# Fitting a minibinder to a helix-turn-helix protein

The surface this binder covers is a helical stretch rich in aromatic side chains, bordered by loops and charged residues. It belongs to a helix-turn-helix domain-containing protein, of which our sequence may be just one domain.

Target: MSTPRYGWWAYAKWMIRSYKGGGLMTKAERAAVADAIAETEQLVDGAERLRLIDLVLWKRTHTLQGAAMAVYVSERTAQEWHRQFIRLVGQKRGLL

Starting binder, 70 residues: MSEAEIDAGLQEFFVFYNDLKEQGLVDRLELLEVLSEVDKNGDGDVNPEELIKLMKARLEAKARKAAAAQ

Predicted complex (target, then binder):
Amino acid sequence: MSTPRYGWWAYAKWMIRSYKGGGLMTKAERAAVADAIAETEQLVDGAERLRLIDLVLWKRTHTLQGAAMAVYVSERTAQEWHRQFIRLVGQKRGLL
Amino acid sequence: MSEAEIDAGLQEFFVFYNDLKEQGLVDRLELLEVLSEVDKNGDGDVNPEELIKLMKARLEAKARKAAAAQ
């Protein structure tokens, strides 16, 4: 099932990965990820969403399917949460 | 390419971009144009060597245009 993506997808993913991975980020790039985390934390499912991102993009110890199992959601939900977070970072960086 | 090689290449590209931006040689619109050209379907699966090559080509073209305008 195809979902819309953007030409800047690789940039948003790189910003996310670099936030905890020690990559050289500008202040604006770091703020975009921090703002996305803060907004996600306010959602009802915020902790589970951020744990999914942690397993897949920060720690990178799980496939998306494996992370879905770890946070007790369907693979479809995990795909949606993953995409939504990447898009949110792009939005905070002003790419939308 | 391995996941680690792609990560290292993307790091190199975005550090390169941010250095150019700080020098006033590129802006965010140009970054978006370069990314969109290389990642046409928007899935984030890009060859970082192509990103670097395309950005360099755009800088060379700009330098040539600027020289012609003088």

The structures here are predicted, and the binding outcomes are computed from their interfaces rather than measured. Each candidate adds mutations to the running best binder and is compared with it.

## 1. F16Q and N18H

Logged F16Q and N18H. Predicted affinity for the target: maintained. Both sit in helix 1, where position 16 makes no lasting contact. His18 keeps Asn18's hydrogen bond to target Glu29 but leans on target Trp14 instead of Thr26. The starting design stays.

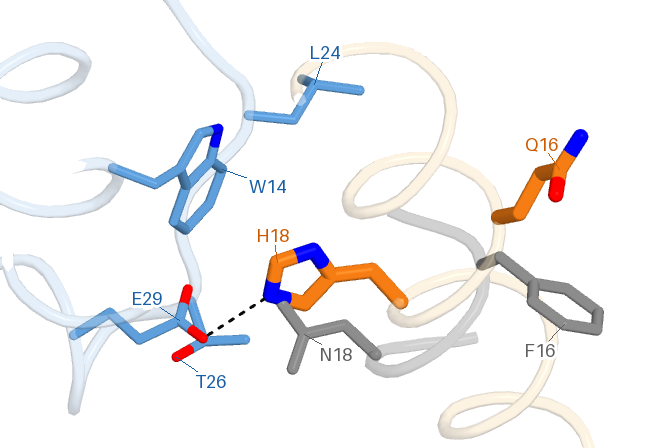
N18H and F16Q near target Trp14, Leu24, Thr26 and Glu29, with old side chains gray, new ones orange and target residues blue. The close-ups each come from a single predicted structure, whose polar contacts are dashed; the text follows the consensus of the predictions, so the two can differ.

## 2. V15A

On this prediction, V15A would make binding weaker. Val15 in helix 1 rests against target Leu24, and the shorter alanine loses that hydrophobic contact, probably explaining the drop. Valine stays.

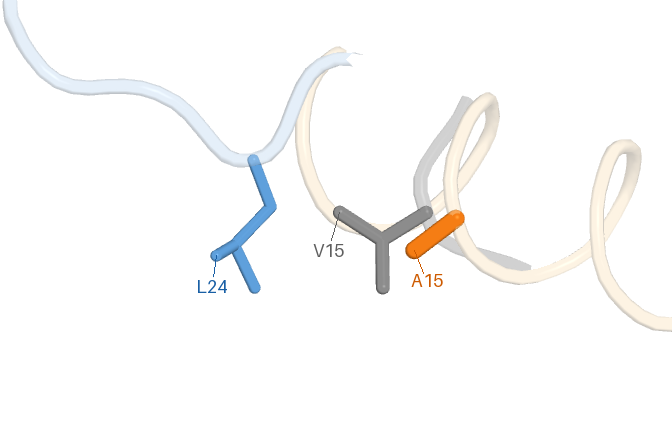
V15A beside target Leu24.

## 3. V26M

The predicted binding call for V26M is no change. Neither side chain at this loop position engages the target, so the mutation is left behind.

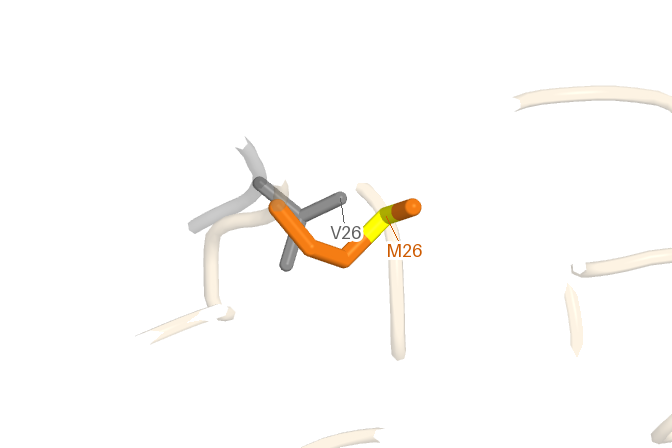
V26M, with no target residue close enough to draw.

## 4. N18H, E30D and V46P

Together, N18H, E30D and V46P are expected to improve binding. His18 hydrogen-bonds to target Glu29 and lies against both it and Trp14. In a loop, Pro46 covers target Ala10 as valine did, while position 30 in helix 2 remains off the interface.

Proline may stiffen the loop, but no mutation can take sole credit, and N18H brought no gain alongside F16Q. All three enter the running best.

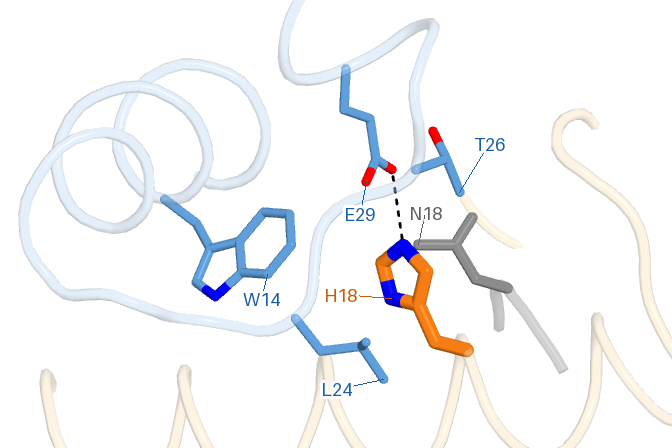
N18H among target Trp14, Leu24, Thr26 and Glu29.

## 5. L54A

Logged L54A. Predicted affinity: improved. Position 54 in helix 3 has no lasting target contact before or after, so the effect is presumably indirect. Binder Glu3, His18 and Leu32 settle against target Arg60, Thr26 and Trp8 respectively, while contacts with target Trp14 and Arg17 are lost. L54A carries forward.

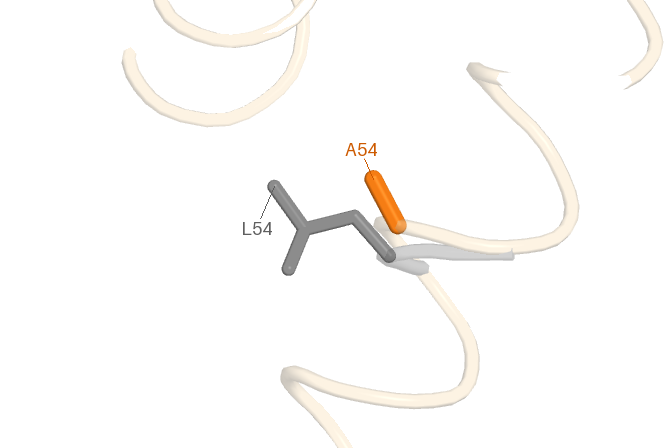
L54A, with no target residue near enough to show.

## 6. E3Q and R28L

On this prediction, E3Q and R28L would strengthen binding. Arg28 in helix 2 hydrogen-bonds to the backbone of target Arg93, but also brings two positive charges together. Leucine gives up that bond, removes the repulsion and adds target Tyr11 to its existing contact with Leu95. In helix 1, Gln3 forfeits a salt bridge to target Arg60.

Leucine's hydrophobic fit is a plausible explanation, though it is not tested alone. Both mutations join the running best.

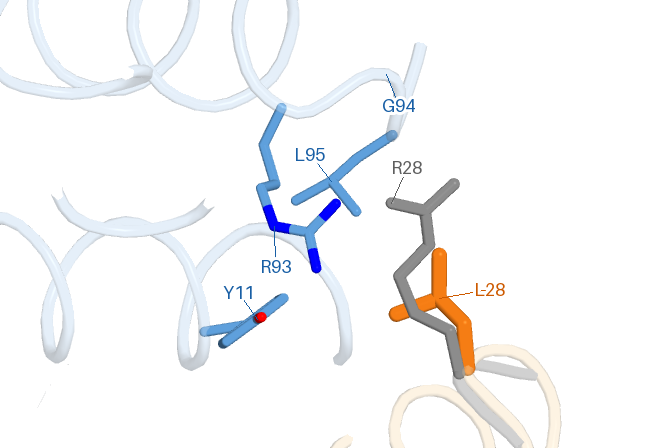
R28L near target Tyr11, Arg93, Gly94 and Leu95.

## 7. L32H

The predicted call for L32H is a loss of binding. Leu32 in helix 2 spans target Trp8 and Tyr11, whereas histidine keeps only Trp8. Binder Leu35 also slips off target Gly7 and Ala10. A polar ring seems to suit this hydrophobic patch less well, so leucine stays.

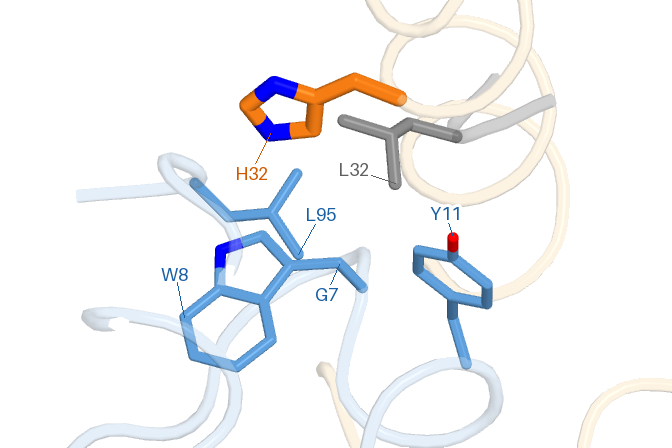
L32H beside target Gly7, Trp8, Tyr11 and Leu95.

## 8. Q3S and L10R

Q3S and L10R are expected to weaken binding. In helix 1, Ser3 gains a hydrogen bond to target Arg60. Arg10, however, replaces a leucine that grazes target Trp14 and puts positive charge near target Arg17. That repulsion may outweigh the new bond. Neither mutation is kept.

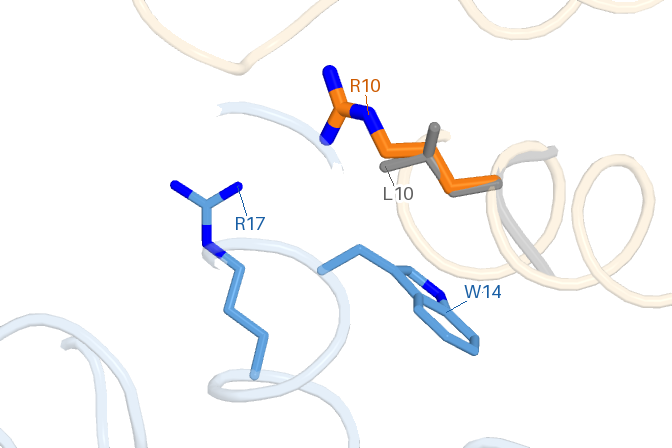
L10R near target Trp14 and Arg17.

## 9. F14V and D43F

Logged F14V and D43F. Predicted affinity: much worse. Phe14 in helix 1 normally nestles against target Tyr11 and Trp14, and the backbone of loop residue Asp43 hydrogen-bonds to target Lys13. With both replaced, no reliable bound arrangement emerges. The pair is discarded, and this candidate cannot separate their effects.

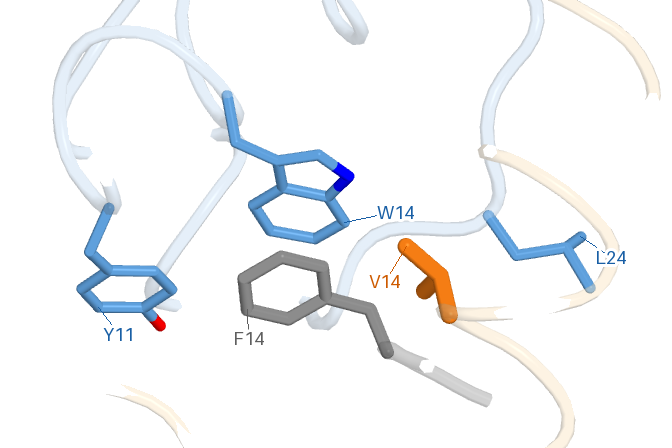
F14V with target Tyr11, Trp14 and Leu24.

## 10. D39G and I52E

On this prediction, D39G and I52E would make binding weaker. Loop residue Asp39 only brushes target Tyr6 and Ala10, and glycine loses even that. Position 52 in helix 3 is off the interface either way. These contacts explain little, though a looser loop or a disturbed fold might contribute. Both are dropped.

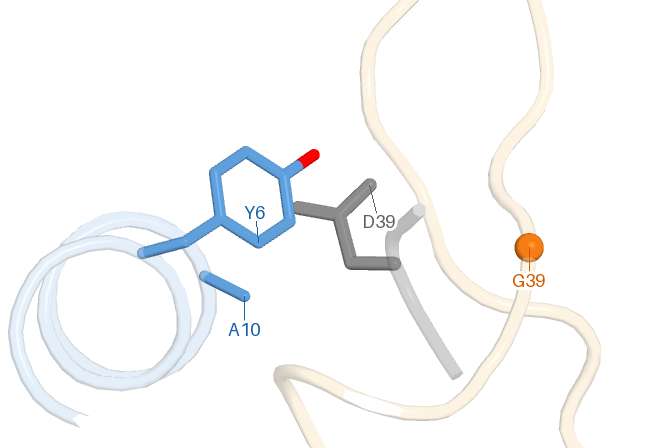
D39G near target Tyr6 and Ala10.

## 11. F14I

The predicted call for F14I is a large loss of binding. Isoleucine still reaches target Tyr11 and Trp14, but binder Leu28 loses target Tyr11 and Leu35 loses target Ala10. Phenylalanine's broad, flat ring may seat the binder in a way a branched side chain cannot. Phe14 stays.

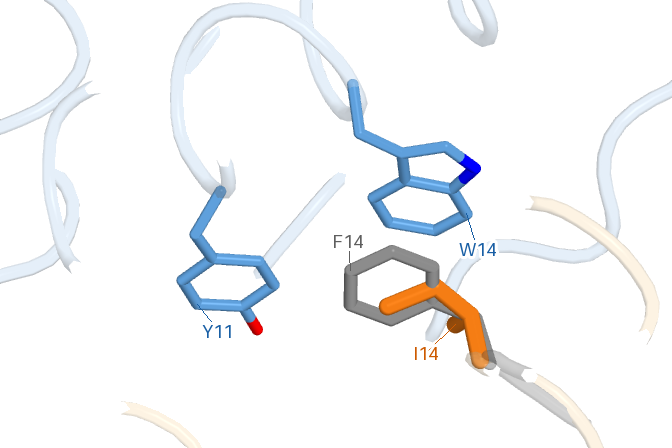
F14I against target Tyr11 and Trp14.

## 12. Q3M, L10M and D45E

Q3M, L10M and D45E are expected to leave binding about as is. Met3 lies more fully against target Arg60, and Met10 skims target Trp14 as leucine did. In the loop, Glu45 preserves aspartate's salt bridges to target Lys13 and Arg17, suggesting that either acid fits. The running best is unchanged.

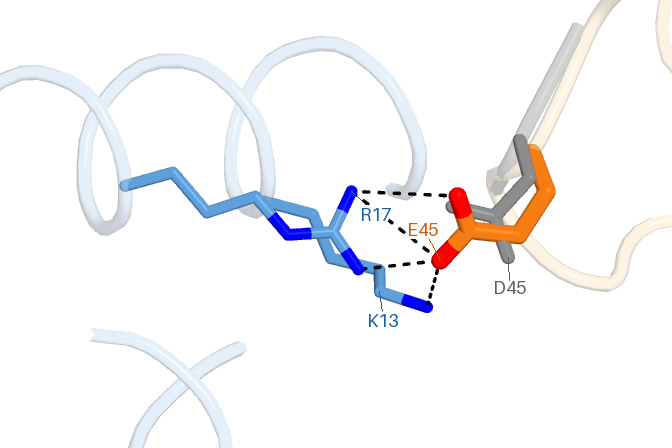
D45E with target Lys13 and Arg17.

## 13. L31I, L35M and D39E

Logged L31I, L35M and D39E. Predicted affinity: sharply worsened. In helix 2, Ile31 loses leucine's contact with target Tyr11, and Met35 keeps Ala10 but lets go of Gly7 and Tyr11. Glu39 loses aspartate's faint contacts.

The binder shifts position, and Leu28 leaves target Tyr11 too. Poorer packing around that ring is a likely cause, though no single mutation can be blamed. None is kept.

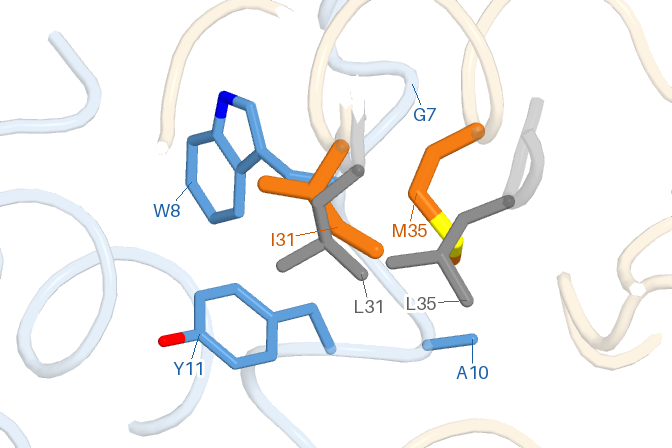
L35M and L31I near target Gly7, Trp8, Ala10 and Tyr11.

## 14. D45M

On this prediction, D45M would weaken binding. Methionine lies against target Arg17 but cannot replace the salt bridges to it and Lys13. Since the candidate with glutamate held level, negative charge looks like the useful feature here. Asp45 stays.

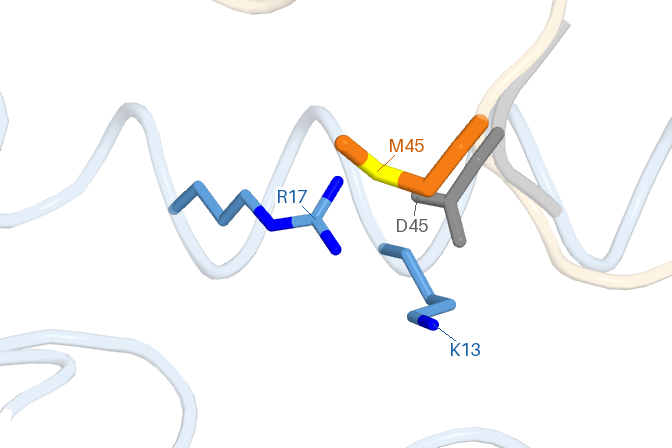
D45M beside target Lys13 and Arg17.

## 15. F14L

The predicted call for F14L is a steep loss of binding. Like isoleucine, leucine still touches target Tyr11 and Trp14 while neighboring contacts loosen. Binder His18 stops packing against target Thr26 and Glu29, and Leu28 loses target Tyr11. Being hydrophobic is apparently not enough at position 14, and phenylalanine remains.

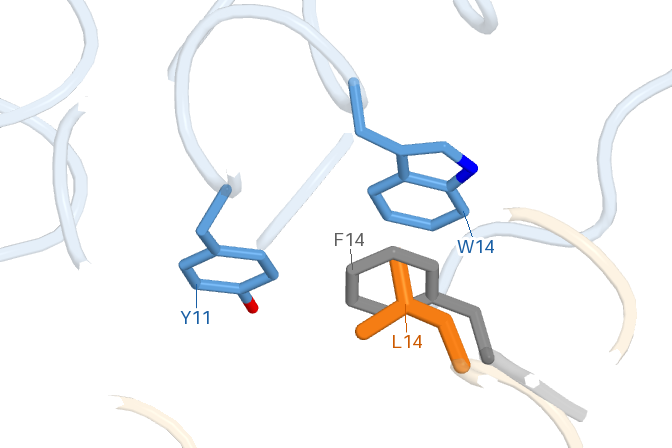
F14L against target Tyr11 and Trp14.

## 16. F14V

F14V alone is expected to weaken binding severely. Replacing the ring that meets target Tyr11 and Trp14 with a small valine leaves no dependable binding arrangement. This mutation is therefore enough to reproduce candidate 9's outcome without D43F, and it is discarded.

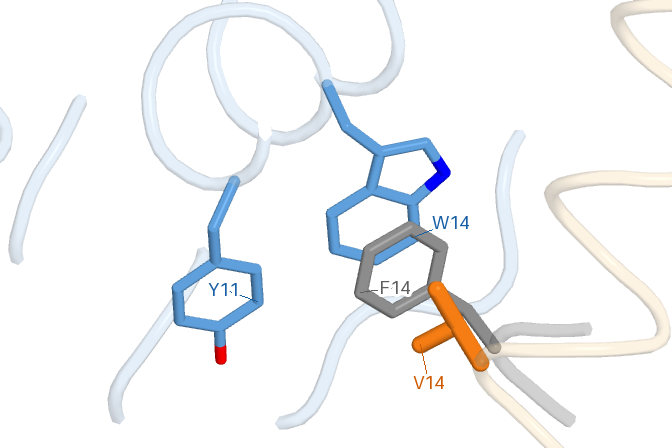
F14V beside target Tyr11 and Trp14.

## 17. L35F and D43I

Logged L35F and D43I. Predicted affinity: greatly worsened. Phe35 retains leucine's contacts with target Gly7, Ala10 and Tyr11. Ile43 loses the backbone hydrogen bond to target Lys13, only grazing it and Trp9. Crowding at 35 or an altered loop at 43 could be responsible, but the contacts do not settle which. Neither is kept.

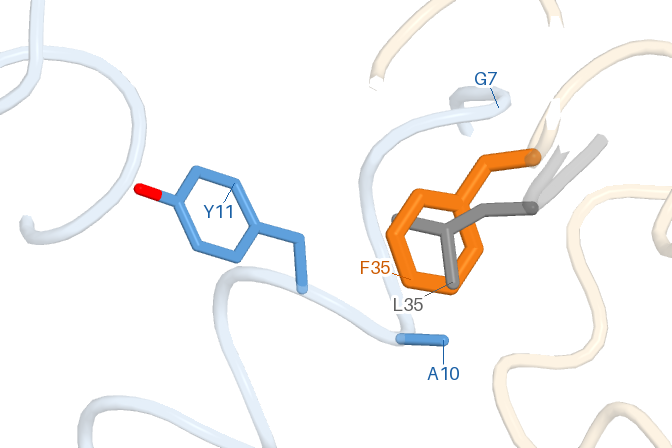
L35F near target Gly7, Ala10 and Tyr11.

## The overall best design

Candidate 6 is the overall best, carrying E3Q, N18H, R28L, E30D, V46P and L54A. It is predicted to bind far better than the starting design, with a confidently modelled interface.

Final binder: MSQAEIDAGLQEFFVFYHDLKEQGLVDLLDLLEVLSEVDKNGDGDPNPEELIKAMKARLEAKARKAAAAQ

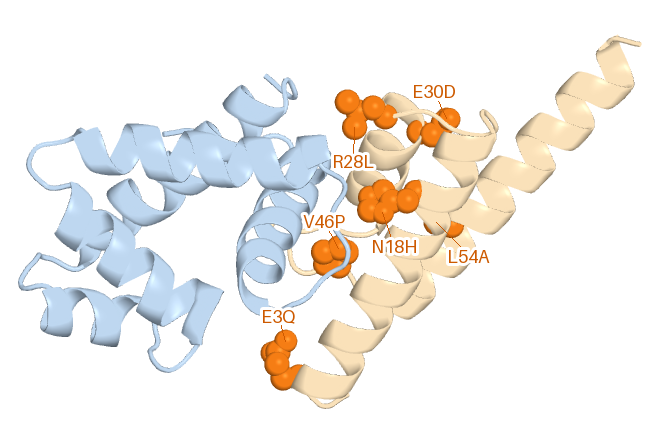
The final complex, with the target pale blue, the binder pale orange and side chains that differ from the start as orange spheres.

## What this target wants

The predictions favor a close hydrophobic fit around target Tyr11. Binder Phe14 meets both Tyr11 and Trp14, and its aromatic ring appears essential among the options tried. Leucines at 28, 31, 32 and 35 also surround Tyr11, extending the binder's reach to target Leu95, Trp8, Gly7 and Ala10. Pro46 adds cover over Ala10.

At the edges, the predictions favor complementary polar groups. An acid at 45 pairs with target Lys13 and Arg17, Asp7 pairs with Arg60, and His18 hydrogen-bonds to Glu29. The backbone at Asp43 supplies another hydrogen bond to Lys13.

They disfavor smaller aliphatic residues at 14, histidine at 32 and loss of the charge at 45, and alanine at 15 fared worse on the starting design. With less certainty, because those mutations came in groups, they also argue against reshaping Leu31 or Leu35, making position 43 hydrophobic, or placing positive charge near target Arg17 or Arg93.